Mutations in an antibody Fv modelled against a DUF3310 domain-containing protein from Pediococcus damnosus

Target sequence: MTKPINYEIQQSYYQNNQIDLIEMWSQLFTHEEFYAIMKSHVIKYLVRFENKNGTEDLKKADYYIQRLNDKYEEWSDIDD

Starting Fv sequence: VH: QVQLQESGPGLVAPSQSLSITCTVSGFSLTSYSVNWVRQPPGKGLEWLGMIGIFGITDYNSALKSRLSISKDNSKSQVFLKMNSLHTDDTARYYCARIRYVRGLYWGQGTTLTVSS VL: DIVLTQSPASLSASVGETVTITCRASGNINRMLAWYQQKQGKSPQLLVYYGSNLKDGVPSRFSGSGSGTQYSLKINSLQPEDFGSYYCQHLGISSLTFGGGTKLEIK

Structure prediction before any mutation:
């Protein structure tokens, strides 16, 4: 049985007092690396949804796109 | 400029249906989700639901049986429908882009009064 | 859906005082929580996101903290412009529920 990703997020972040995994990635990685990570998650869920979790995978892809857009807008002001 | 603007009927009788339109500009509904939130007079904010970029909806579970959210990407419009209205549904209704730190935008809201 | 319980529902404090508003979640939300200020007749304004990150332009006298199910917004050295209502919000994947709100009145 595969552990849910939310379970690992909940269990692993008590140590460094971070709010969630995506925010941690945004702080640990370069902007370019972060974009690649977020794109890989979006692609995973879009490839998977017809064969595994249906609309739940589409909701996850949507969520990652929303979080990516938020950081892209924030960092576009800085990177310019 | 990013803008959201609600339009609705203002006054509706109990047991009838509400339809409110949110017209957005400055962004695409294929790139951002839109949320509906209401606030009864003198009371707190209540999240009603959202529609994502793929058209998938999520609803406040307490209201789910009465709510329907849809959109038309080409017209930049999001629609809220609520059936079986009660006087307790009297509130200001907002559409919003929520969760985006730099992209947090609320409409002005439109007031709905449910009264005989 | 996660239920957020804010306390107190209202409070009065003097300019210069420090106040703390709390938000308790019905389950672990892993700091996926925002704080908003709403002044009468206005739409809500974001203060804090992801539990403790202060939005740019928000005065440093505001701070958010917490983890798991327990979260707080602290306002140091209250100013007259801090009067209004405060809301916590869960930033869930499938729901974005609000707490019941806290009305802050300046004495």
């Amino acid at each position: 049985m595969t552990k849910p990703i939310n379970y690992e997020i909940q269990q692993s972040y008590y140590q460094n007092n971070q709010i969630d995994l995506i925010e941690m990635w945004s702080q640990l990685f370069t902007h370019e690396e972060f974009y690649a990570i977020m794109k890989s998650h979006v692609i995973k869920y879009l490839v998977r949804f017809e064969n595994k979790n249906g609309t739940e995978d589409l909701k996850k892809a949507d969520y990652y796109i929303q979080r990516l857009n938020d950081k892209y807008e924030e960092w576009s002001d800085i990177d310019d | 400029q990013v803008q959201l603007q609600e339009s609705g009927p203002g006054l509706v009788a109990p047991s009838q249906s509400l339809s409110i339109t949110c017209t957005v500009s400055g962004f695409s509904l294929t790139s951002y989700s839109v949320n509906w939130v209401r606030q009864p007079p003198g009371k707190g904010l209540e999240w009603l639901g959202m529609i994502g970029i793929f058209g998938i909806t999520d609803y406040n579970s307490a209201l789910k049986s009465r709510l329907s959210i849809s959109k038309d990407n080409s017209k930049s419009q999001v629609f809220l429908k609520m059936n079986s209205l009660h006087t307790d549904d009297t509130a200001r209704y907002y559409c919003a882009r929520i969760r985006y730190v730099r992209g947090l935008y609320w409409g002005q809201g439109t007031t709905l009064t449910v009264s005989s | 859906d996660i239920v957020l319980t804010q306390s107190p529902a209202s409070l009065s404090a003097s300019v210069g005082e420090t106040v703390t508003i709390t938000c308790r979640a019905s389950g672990n939300i892993n700091r996926m929580l925002a704080w908003y200020q709403q002044k009468q007749g206005k739409s809500p304004q974001l203060l804090v996101y992801y539990g403790s990150n202060l939005k740019d332009g928000v005065p440093s006298r505001f701070s958010g903290s917490g983890s798991g199910t327990q979260y707080s917004l602290k306002i140091n050295s209250l100013q007259p412009e801090d009067f209004g209502s405060y809301y916590c919000q869960h930033l869930g994947i499938s729901s974005l529920t609000f707490g019941g709100g806290t009305k802050l009145e300046i004495k």

The site is largely helical, centred on the stretch from Thr55 to Glu74, with Leu46, Glu23, the Asn17–Asp20 loop and the acidic C-terminal tail nearby. Antibody residues carry the prefix HC (heavy chain) or LC (light chain) and are numbered sequentially along each chain; residues without a prefix belong to the target. At the outset, the heavy-chain loops lie along the helix, while the light chain reaches the loop, Glu23, Tyr63 and Arg67.

All structures and effects on binding are computed, not measured, and reflect how a prediction judges the interface. Each candidate is made from and compared with the reference, the best design so far.

Candidate 1, HC p.Tyr32Lys/p.Ile53Tyr/p.Ile56Met/p.Val101Gln, is expected to leave binding about the same. HC Lys32 forms a salt bridge with Glu73, HC Tyr53 extends to Gln66 and Asn69, and HC Gln101 hydrogen-bonds to Glu23 instead of Asp70. However, the pose shifts, HC Met56 lacks the isoleucine's contact with Thr55, and HC Phe54 leaves Leu46 and Leu58. The polar gains may be offset by lost hydrophobic packing, and the starting design remains the reference.

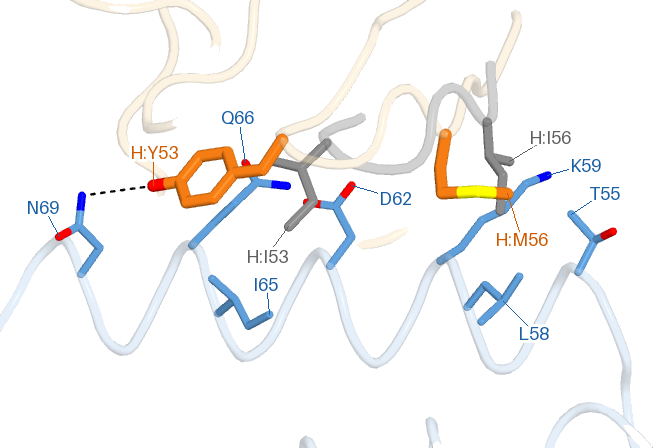
HC p.Ile53Tyr/p.Ile56Met near Thr55, Leu58, Lys59, Gln66 and Asn69, with old side chains gray, new ones orange and target residues blue. Only one of the repeated predictions is pictured each time, with dashes for its possible hydrogen bonds; some don't hold up in repeat predictions, and the text doesn't count them.

Candidate 2, LC p.Asn28Asp/p.Arg31Glu, makes no appreciable predicted difference and is set aside. LC Arg31 hydrogen-bonds to Asn17 and rests against Gln18 and Ile19, whereas the glutamate only grazes the latter pair. LC position 28 has no lasting contact either way. The arginine's hold on this loop appears dispensable.

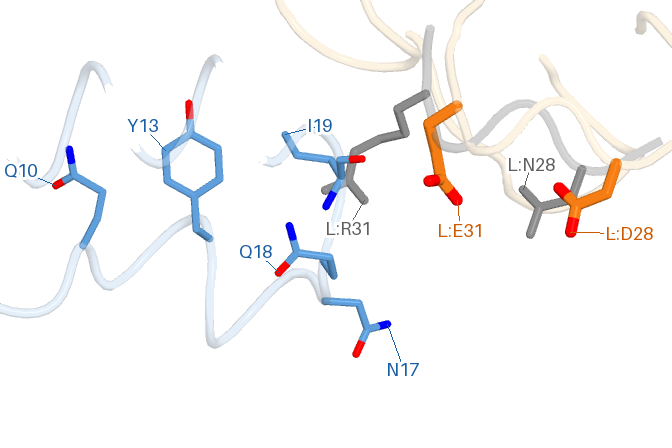
LC p.Asn28Asp/p.Arg31Glu near Asn17, Gln18 and Ile19.

Candidate 3 combines HC p.Ser31Arg/p.Phe54Tyr with LC p.Tyr50Val/p.Ile93Val. It is expected to hurt binding and is dropped. No reliable pose emerges, so only the old contacts can be read: HC Ser31 with Asn69, LC Tyr50 with Arg67, LC Ile93 with Tyr63, and HC Phe54 with Leu46, Leu58, Ala61 and Asp62. A hydroxyl might fit that mostly hydrophobic patch poorly, but no mutation can be singled out.

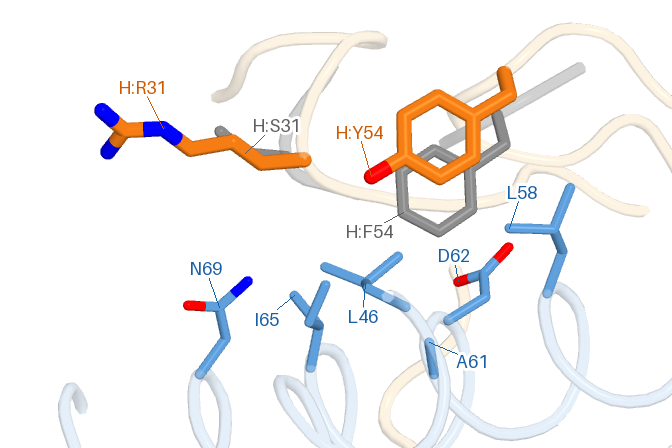
HC p.Ser31Arg/p.Phe54Tyr laid onto the reference pose, near Leu46, Leu58, Ala61 and Asn69.

For candidate 4, HC p.Arg102Asn with LC p.Ile93Val, the prediction is essentially unchanged, as is the reference. HC Asn102 gives up the arginine's salt bridge to Asp77, stays against Glu74 and adds a backbone hydrogen bond to Asp70. LC Val93 still meets Tyr63, suggesting that a smaller aliphatic group suffices there.

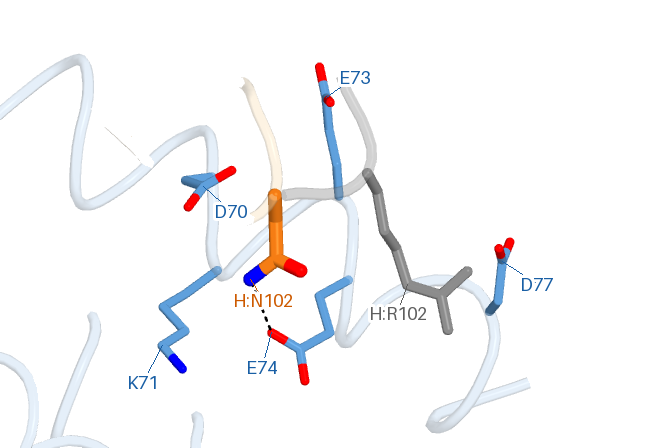
HC p.Arg102Asn near Asp70, Glu74 and Asp77.

Candidate 5, HC p.Arg99Asn/p.Val101Thr, is expected to help greatly and becomes the reference. In CDR-H3, HC Arg99 lies against Tyr63, whereas the shorter asparagine settles against Asp70. HC Thr101 only skims Asp70, which the valine contacted directly. Elsewhere, HC Tyr32 gains a hydrogen bond to the Asn69 backbone, the HC Ser33 backbone bonds to Gln66, and HC Ile53 closes onto Gln66. LC Tyr50 leaves Arg67, and the Asp77 salt bridge disappears. The benefit plausibly comes from better seating of the heavy chain along the helix, though it cannot be divided between the mutations.

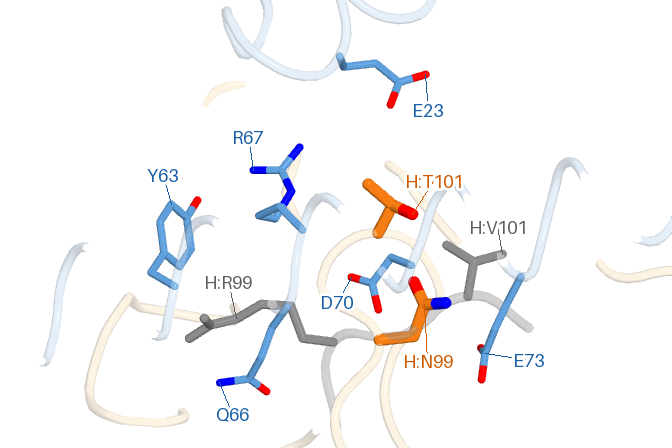
HC p.Arg99Asn/p.Val101Thr near Tyr63, Gln66, Arg67 and Asp70.

With HC p.Gly52Lys/p.Phe54Val/p.Thr101Ile and LC p.Met32Ile, candidate 6 is expected to hurt severely and is discarded. The complex cannot be placed with confidence. HC Gly52 sits near Asp62, perhaps with little room for a side chain, and valine would cover less of the Leu46, Ala61 and Ile65 surface than HC Phe54 does. The light contacts of HC Thr101 and the contact of LC Met32 with Asp20 are also at stake, so the cause is uncertain.

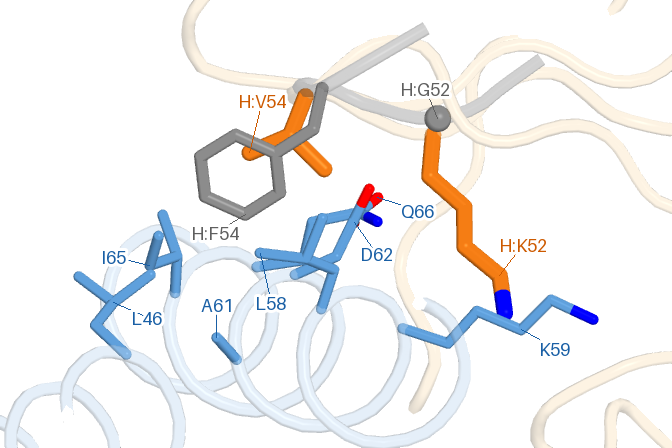
HC p.Gly52Lys/p.Phe54Val laid onto the reference pose, near Leu46, Ala61, Asp62 and Ile65.

Candidate 7 pairs HC p.Ile98Thr with LC p.Tyr50Phe and is expected to help, so both mutations are carried forward. HC position 98 only brushes Gln66 and Asp70 before and after. LC Phe50 keeps the tyrosine's contact with Glu23 but loses its packing and hydrogen bond at Asp20. These contacts do not explain the gain.

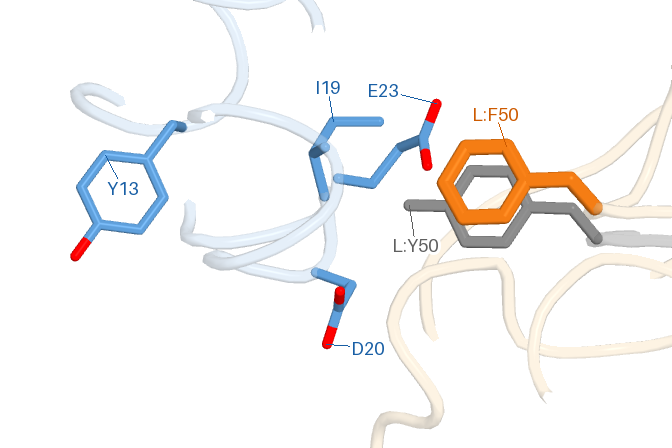
LC p.Tyr50Phe near Ile19, Asp20 and Glu23.

Candidate 8, HC p.Thr101Asn/p.Tyr105Asp, is expected to hurt badly and is not kept. HC Asn101 presses against Asp70 and Lys71, while HC Asp105 loses the tyrosine's faint contact with Glu73. HC Arg97 loses its salt bridge to Glu73, HC Asn99 leaves Asp70, and HC Tyr32 no longer bonds to the Asn69 backbone. A carboxylate near this acidic face could be unfavorable, or the asparagine could displace the loop.

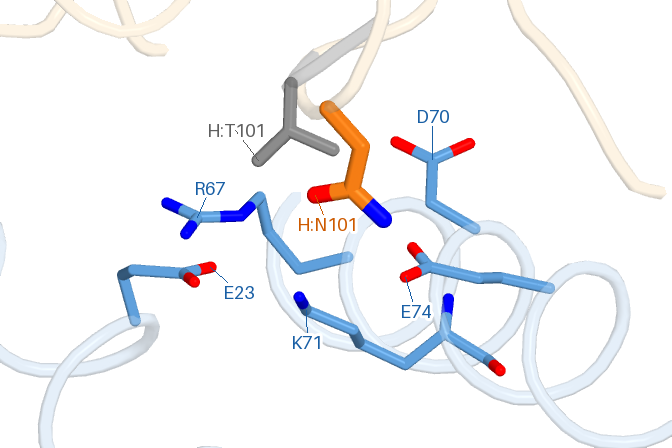
HC p.Thr101Asn near Arg67, Asp70 and Lys71.

In candidate 9, HC p.Asn99Arg with LC p.Ser94Gly is expected to hurt, leaving the reference in place. The restored arginine forms salt bridges with Asp70, Glu73 and Asp80, and LC Gly94 loses a marginal contact with Lys59. Meanwhile, HC Ser31 loses its backbone bond to Asn69, and HC Tyr32 trades its packing and its bond to the Asn69 backbone for side-chain hydrogen bonds. Added charge pairs evidently do not guarantee a better prediction.

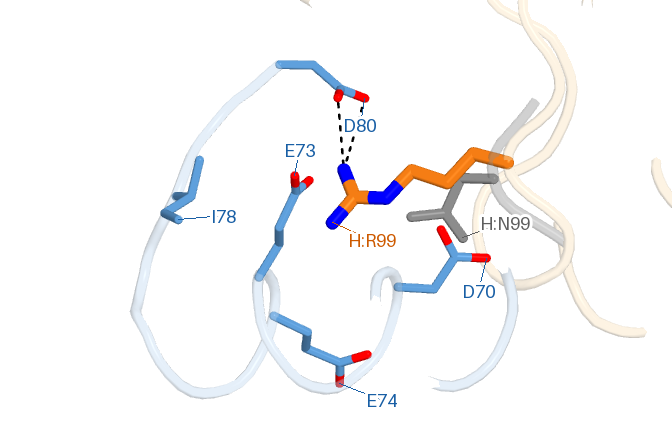
HC p.Asn99Arg near Asp70, Glu73 and Asp80.

Candidate 10, HC p.Thr98Leu/p.Asn99Lys, is predicted to be roughly neutral and is not adopted. HC Lys99 exchanges contact with Asp70 for salt bridges to Glu73 and Asp80, HC Thr101 bonds to Asp70, and HC Leu98 remains peripheral. The same Asn69 contacts are lost as in candidate 9, so neither that loss nor a positive charge at HC position 99 fully explains the earlier decline.

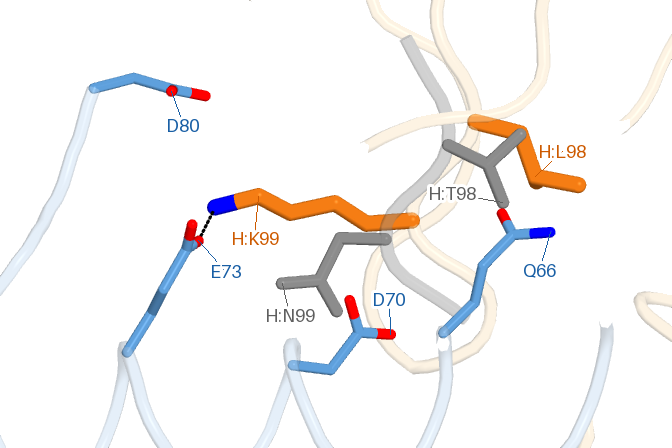
HC p.Thr98Leu/p.Asn99Lys near Gln66, Asp70, Glu73 and Asp80.

Candidate 11 joins HC p.Tyr32Arg to LC p.Phe50Tyr/p.Leu91His/p.Ser94Asp. The set is expected to help and becomes the reference. HC Arg32 preserves the tyrosine's packing and hydrogen bond at Asn69 while adding salt bridges to Asp70 and Glu73. LC Asp94 turns a glancing contact with Lys59 into a salt bridge. The returning LC Tyr50 hydrogen-bonds to the side chain and backbone of Asp20 and reaches Ile19, while LC position 91 stays off the target. Complementary charges added without sacrificing existing contacts may account for the gain, but no mutation is isolated.

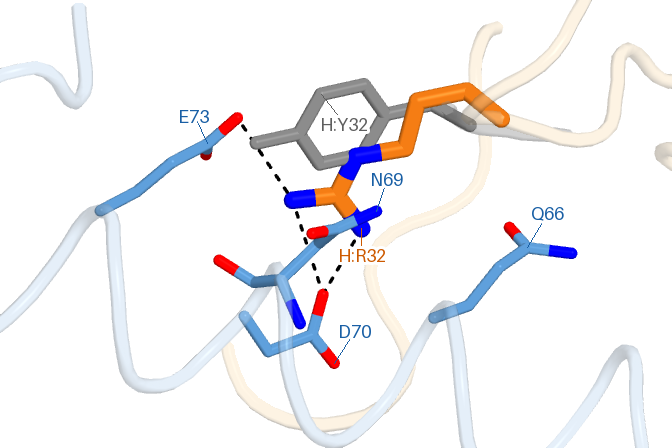
HC p.Tyr32Arg near Asn69, Asp70 and Glu73.

Candidate 12, HC p.Asp58Glu/p.Tyr100Asn, is expected to hurt and is rejected. HC Glu58 maintains the salt bridge to Lys59. HC Asn100 adds a hydrogen bond to Asp70 and still touches Arg67, but no longer covers Tyr63 and Gln66 as the ring does. HC Ile53 also leaves Gln66. Reduced packing in the middle of the helix is the likelier cause.

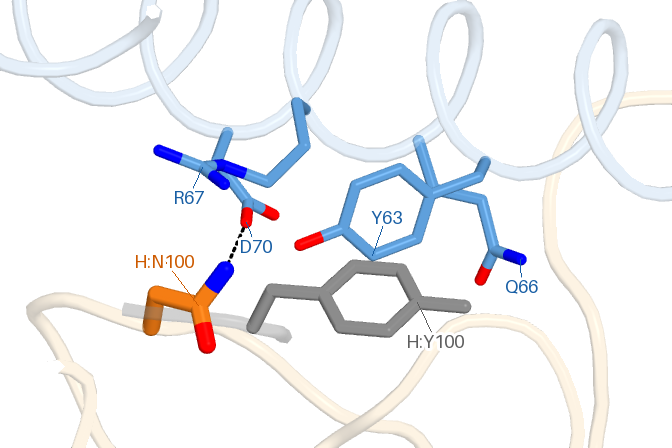
HC p.Tyr100Asn near Tyr63, Gln66, Arg67 and Asp70.

Candidate 13 carries HC p.Gly52Asp/p.Tyr100Glu, which is expected to hurt greatly and is not retained. It yields no dependable pose. Judging from the reference, the mutations put carboxylates near Asp62 and Asp70 and remove the ring spanning Tyr63, Gln66 and Arg67. Repulsion, crowding and lost packing are all possible.

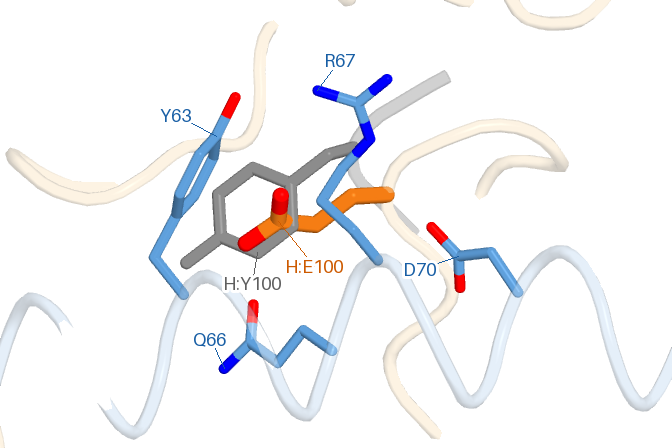
HC p.Tyr100Glu near Tyr63, Gln66, Arg67 and Asp70.

Little change is expected from candidate 14, LC p.Arg31Thr/p.Ile93Leu, and the reference stands. LC Thr31 loosens the contact with Gln18, LC Leu93 touches Lys59 as well as Tyr63, and LC Tyr50 loses its bond to the Asp20 backbone. Both mutated positions again seem tolerant.

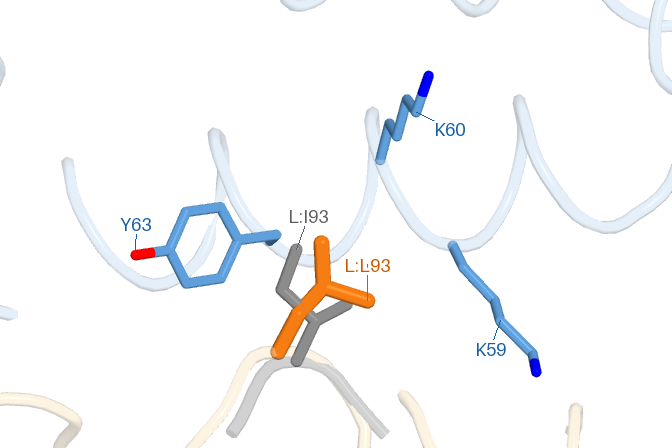
LC p.Ile93Leu near Lys59 and Tyr63.

Candidate 15, HC p.Arg32Asn/p.Gly52Ser, is expected to hurt substantially and is dropped. The short HC Asn32 hardly reaches Asn69, Asp70 or Glu73, forfeiting the arginine's hydrogen bond and salt bridges. HC Ser52 bonds to Asp62, but HC Phe54 slips from Leu58, HC Ile56 from Thr55, and HC Ser31 loses its bond to Asn69. Even a small side chain at HC position 52 may disturb CDR-H2, although the loss of the arginine confounds this reading.

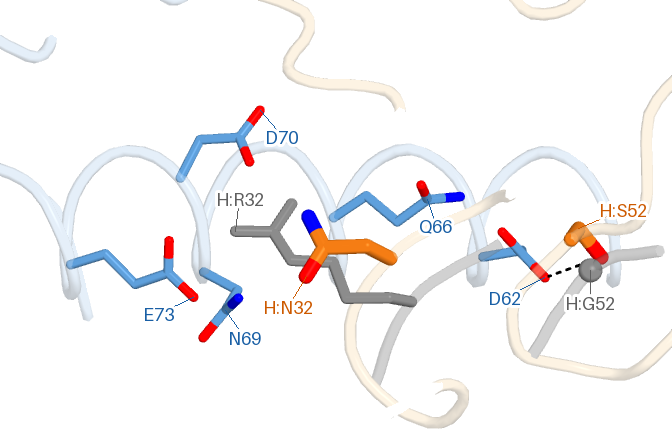
HC p.Arg32Asn/p.Gly52Ser near Asp62, Asn69, Asp70 and Glu73.

Candidate 16, HC p.Arg32Tyr with LC p.Asn30Tyr, is expected neither to help nor to hurt, and is set aside. HC Tyr32 lacks the salt bridges but preserves the Asn69 contacts, and HC Tyr105 now bonds to Glu73. LC Tyr30 adds Asn17 to the asparagine's contacts with Ile19 and Asp20. Unless these gains mask a loss, charge at HC position 32 is not essential.

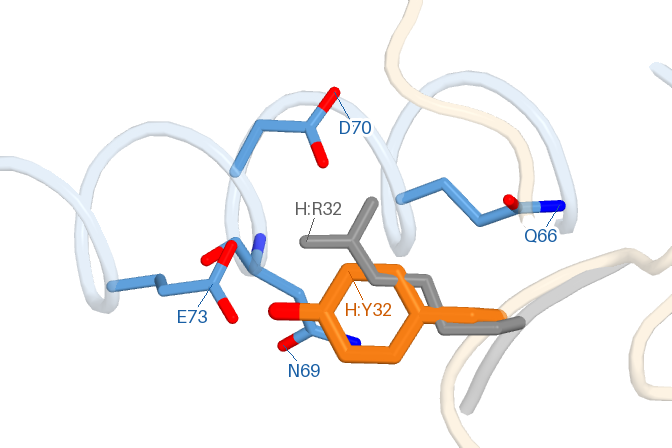
HC p.Arg32Tyr near Asn69, Asp70 and Glu73.

Candidate 17, HC p.Ser33Arg/p.Tyr100His with LC p.Tyr50Asn/p.Lys55Arg, is predicted to bind about as well as the reference and does not replace it. HC Arg33 forms a salt bridge with Asp62 and keeps the backbone bond to Gln66. HC His100 leaves Tyr63 and Gln66 but stays at Arg67 and Asp70 and bonds to Asp20. LC Asn50 holds Asp20 while releasing Ile19 and Glu23, and LC position 55 remains out of contact. New polar interactions may compensate for the smaller packed surface.

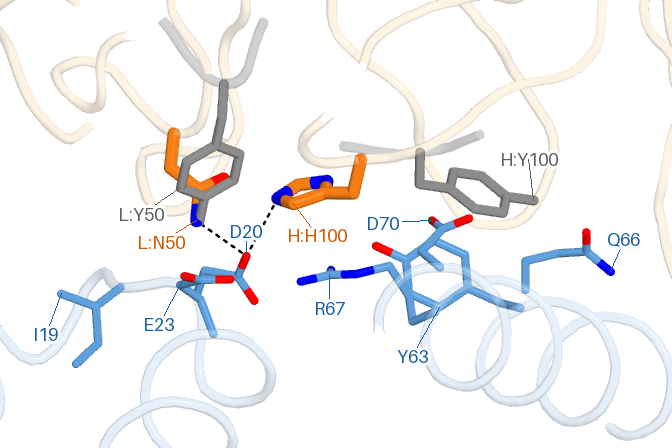
HC p.Tyr100His and LC p.Tyr50Asn near Asp20, Glu23, Tyr63, Arg67 and Asp70.

Candidate 18, HC p.Ser31Phe/p.Thr98Asp/p.Tyr100Phe with LC p.Asn30Asp, is expected to hurt greatly and is discarded. HC Phe100 preserves the ring's packing but lacks the backbone bond to Asp70. HC Phe31 touches Asn69 without the serine's backbone bond, and HC Arg32 loses its hold on Asn69. Neither new aspartate stays in contact, whereas LC Asn30 rests on Ile19 and Asp20. Disturbed hydrogen bonding and added negative charge beside acidic surfaces could both contribute.

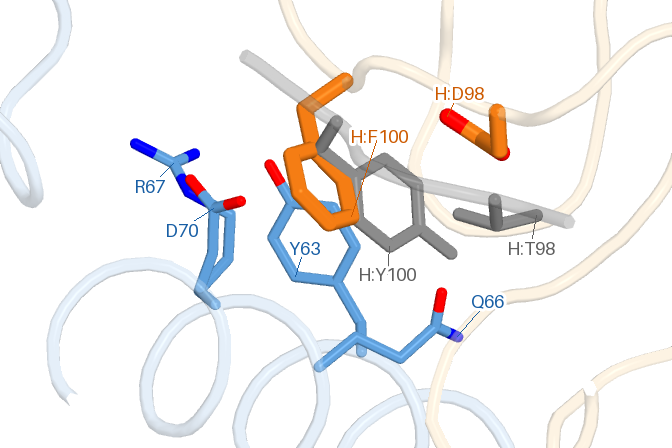
HC p.Thr98Asp/p.Tyr100Phe near Tyr63, Gln66, Arg67 and Asp70.

The best design overall is candidate 11, predicted to bind far better than the starting Fv, with a confidently modelled interface. It carries HC p.Tyr32Arg/p.Ile98Thr/p.Arg99Asn/p.Val101Thr and LC p.Leu91His/p.Ser94Asp, with LC position 50 back to tyrosine.

Final Fv sequence: VH: QVQLQESGPGLVAPSQSLSITCTVSGFSLTSRSVNWVRQPPGKGLEWLGMIGIFGITDYNSALKSRLSISKDNSKSQVFLKMNSLHTDDTARYYCARTNYTRGLYWGQGTTLTVSS VL: DIVLTQSPASLSASVGETVTITCRASGNINRMLAWYQQKQGKSPQLLVYYGSNLKDGVPSRFSGSGSGTQYSLKINSLQPEDFGSYYCQHHGIDSLTFGGGTKLEIK

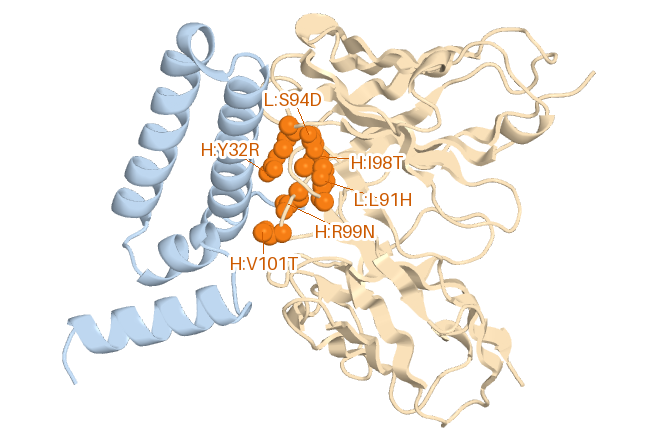
The final complex, with the target pale blue, the Fv pale orange and side chains that differ from the start as orange spheres.

The predictions favor a binder that follows the helix closely, although the joint mutations leave individual preferences as inferences. The hydrophobic patch around Leu46, Leu58, Ala61 and Ile65 suits HC Phe54, flanked by HC Ile53 and HC Ile56, with glycine at HC position 52. The ring of HC Tyr100 covers Tyr63, Gln66 and Arg67, while HC Ser31 and HC Ser33 hydrogen-bond to Asn69 and Gln66. HC position 32 favors a side chain long enough to reach Asn69, such as arginine or tyrosine. Asp70 and Glu73 are met by HC Arg32, HC Arg97 and the compact polar HC Asn99, the last arriving together with HC Thr101 in the largest predicted gain. Lys59 pairs with the acidic HC Asp58 and LC Asp94. On the light chain, Tyr63 accepts isoleucine, valine or leucine at LC position 93, LC Tyr50 meets Asp20 and Glu23, and LC position 31 is permissive.

The predictions argue against a side chain at HC position 52, replacing HC Phe54, removing the ring at HC position 100, and placing carboxylates in CDR-H3 near Asp70 and Glu73. Extra salt bridges bring no predicted benefit when they come at the expense of existing contacts along the helix.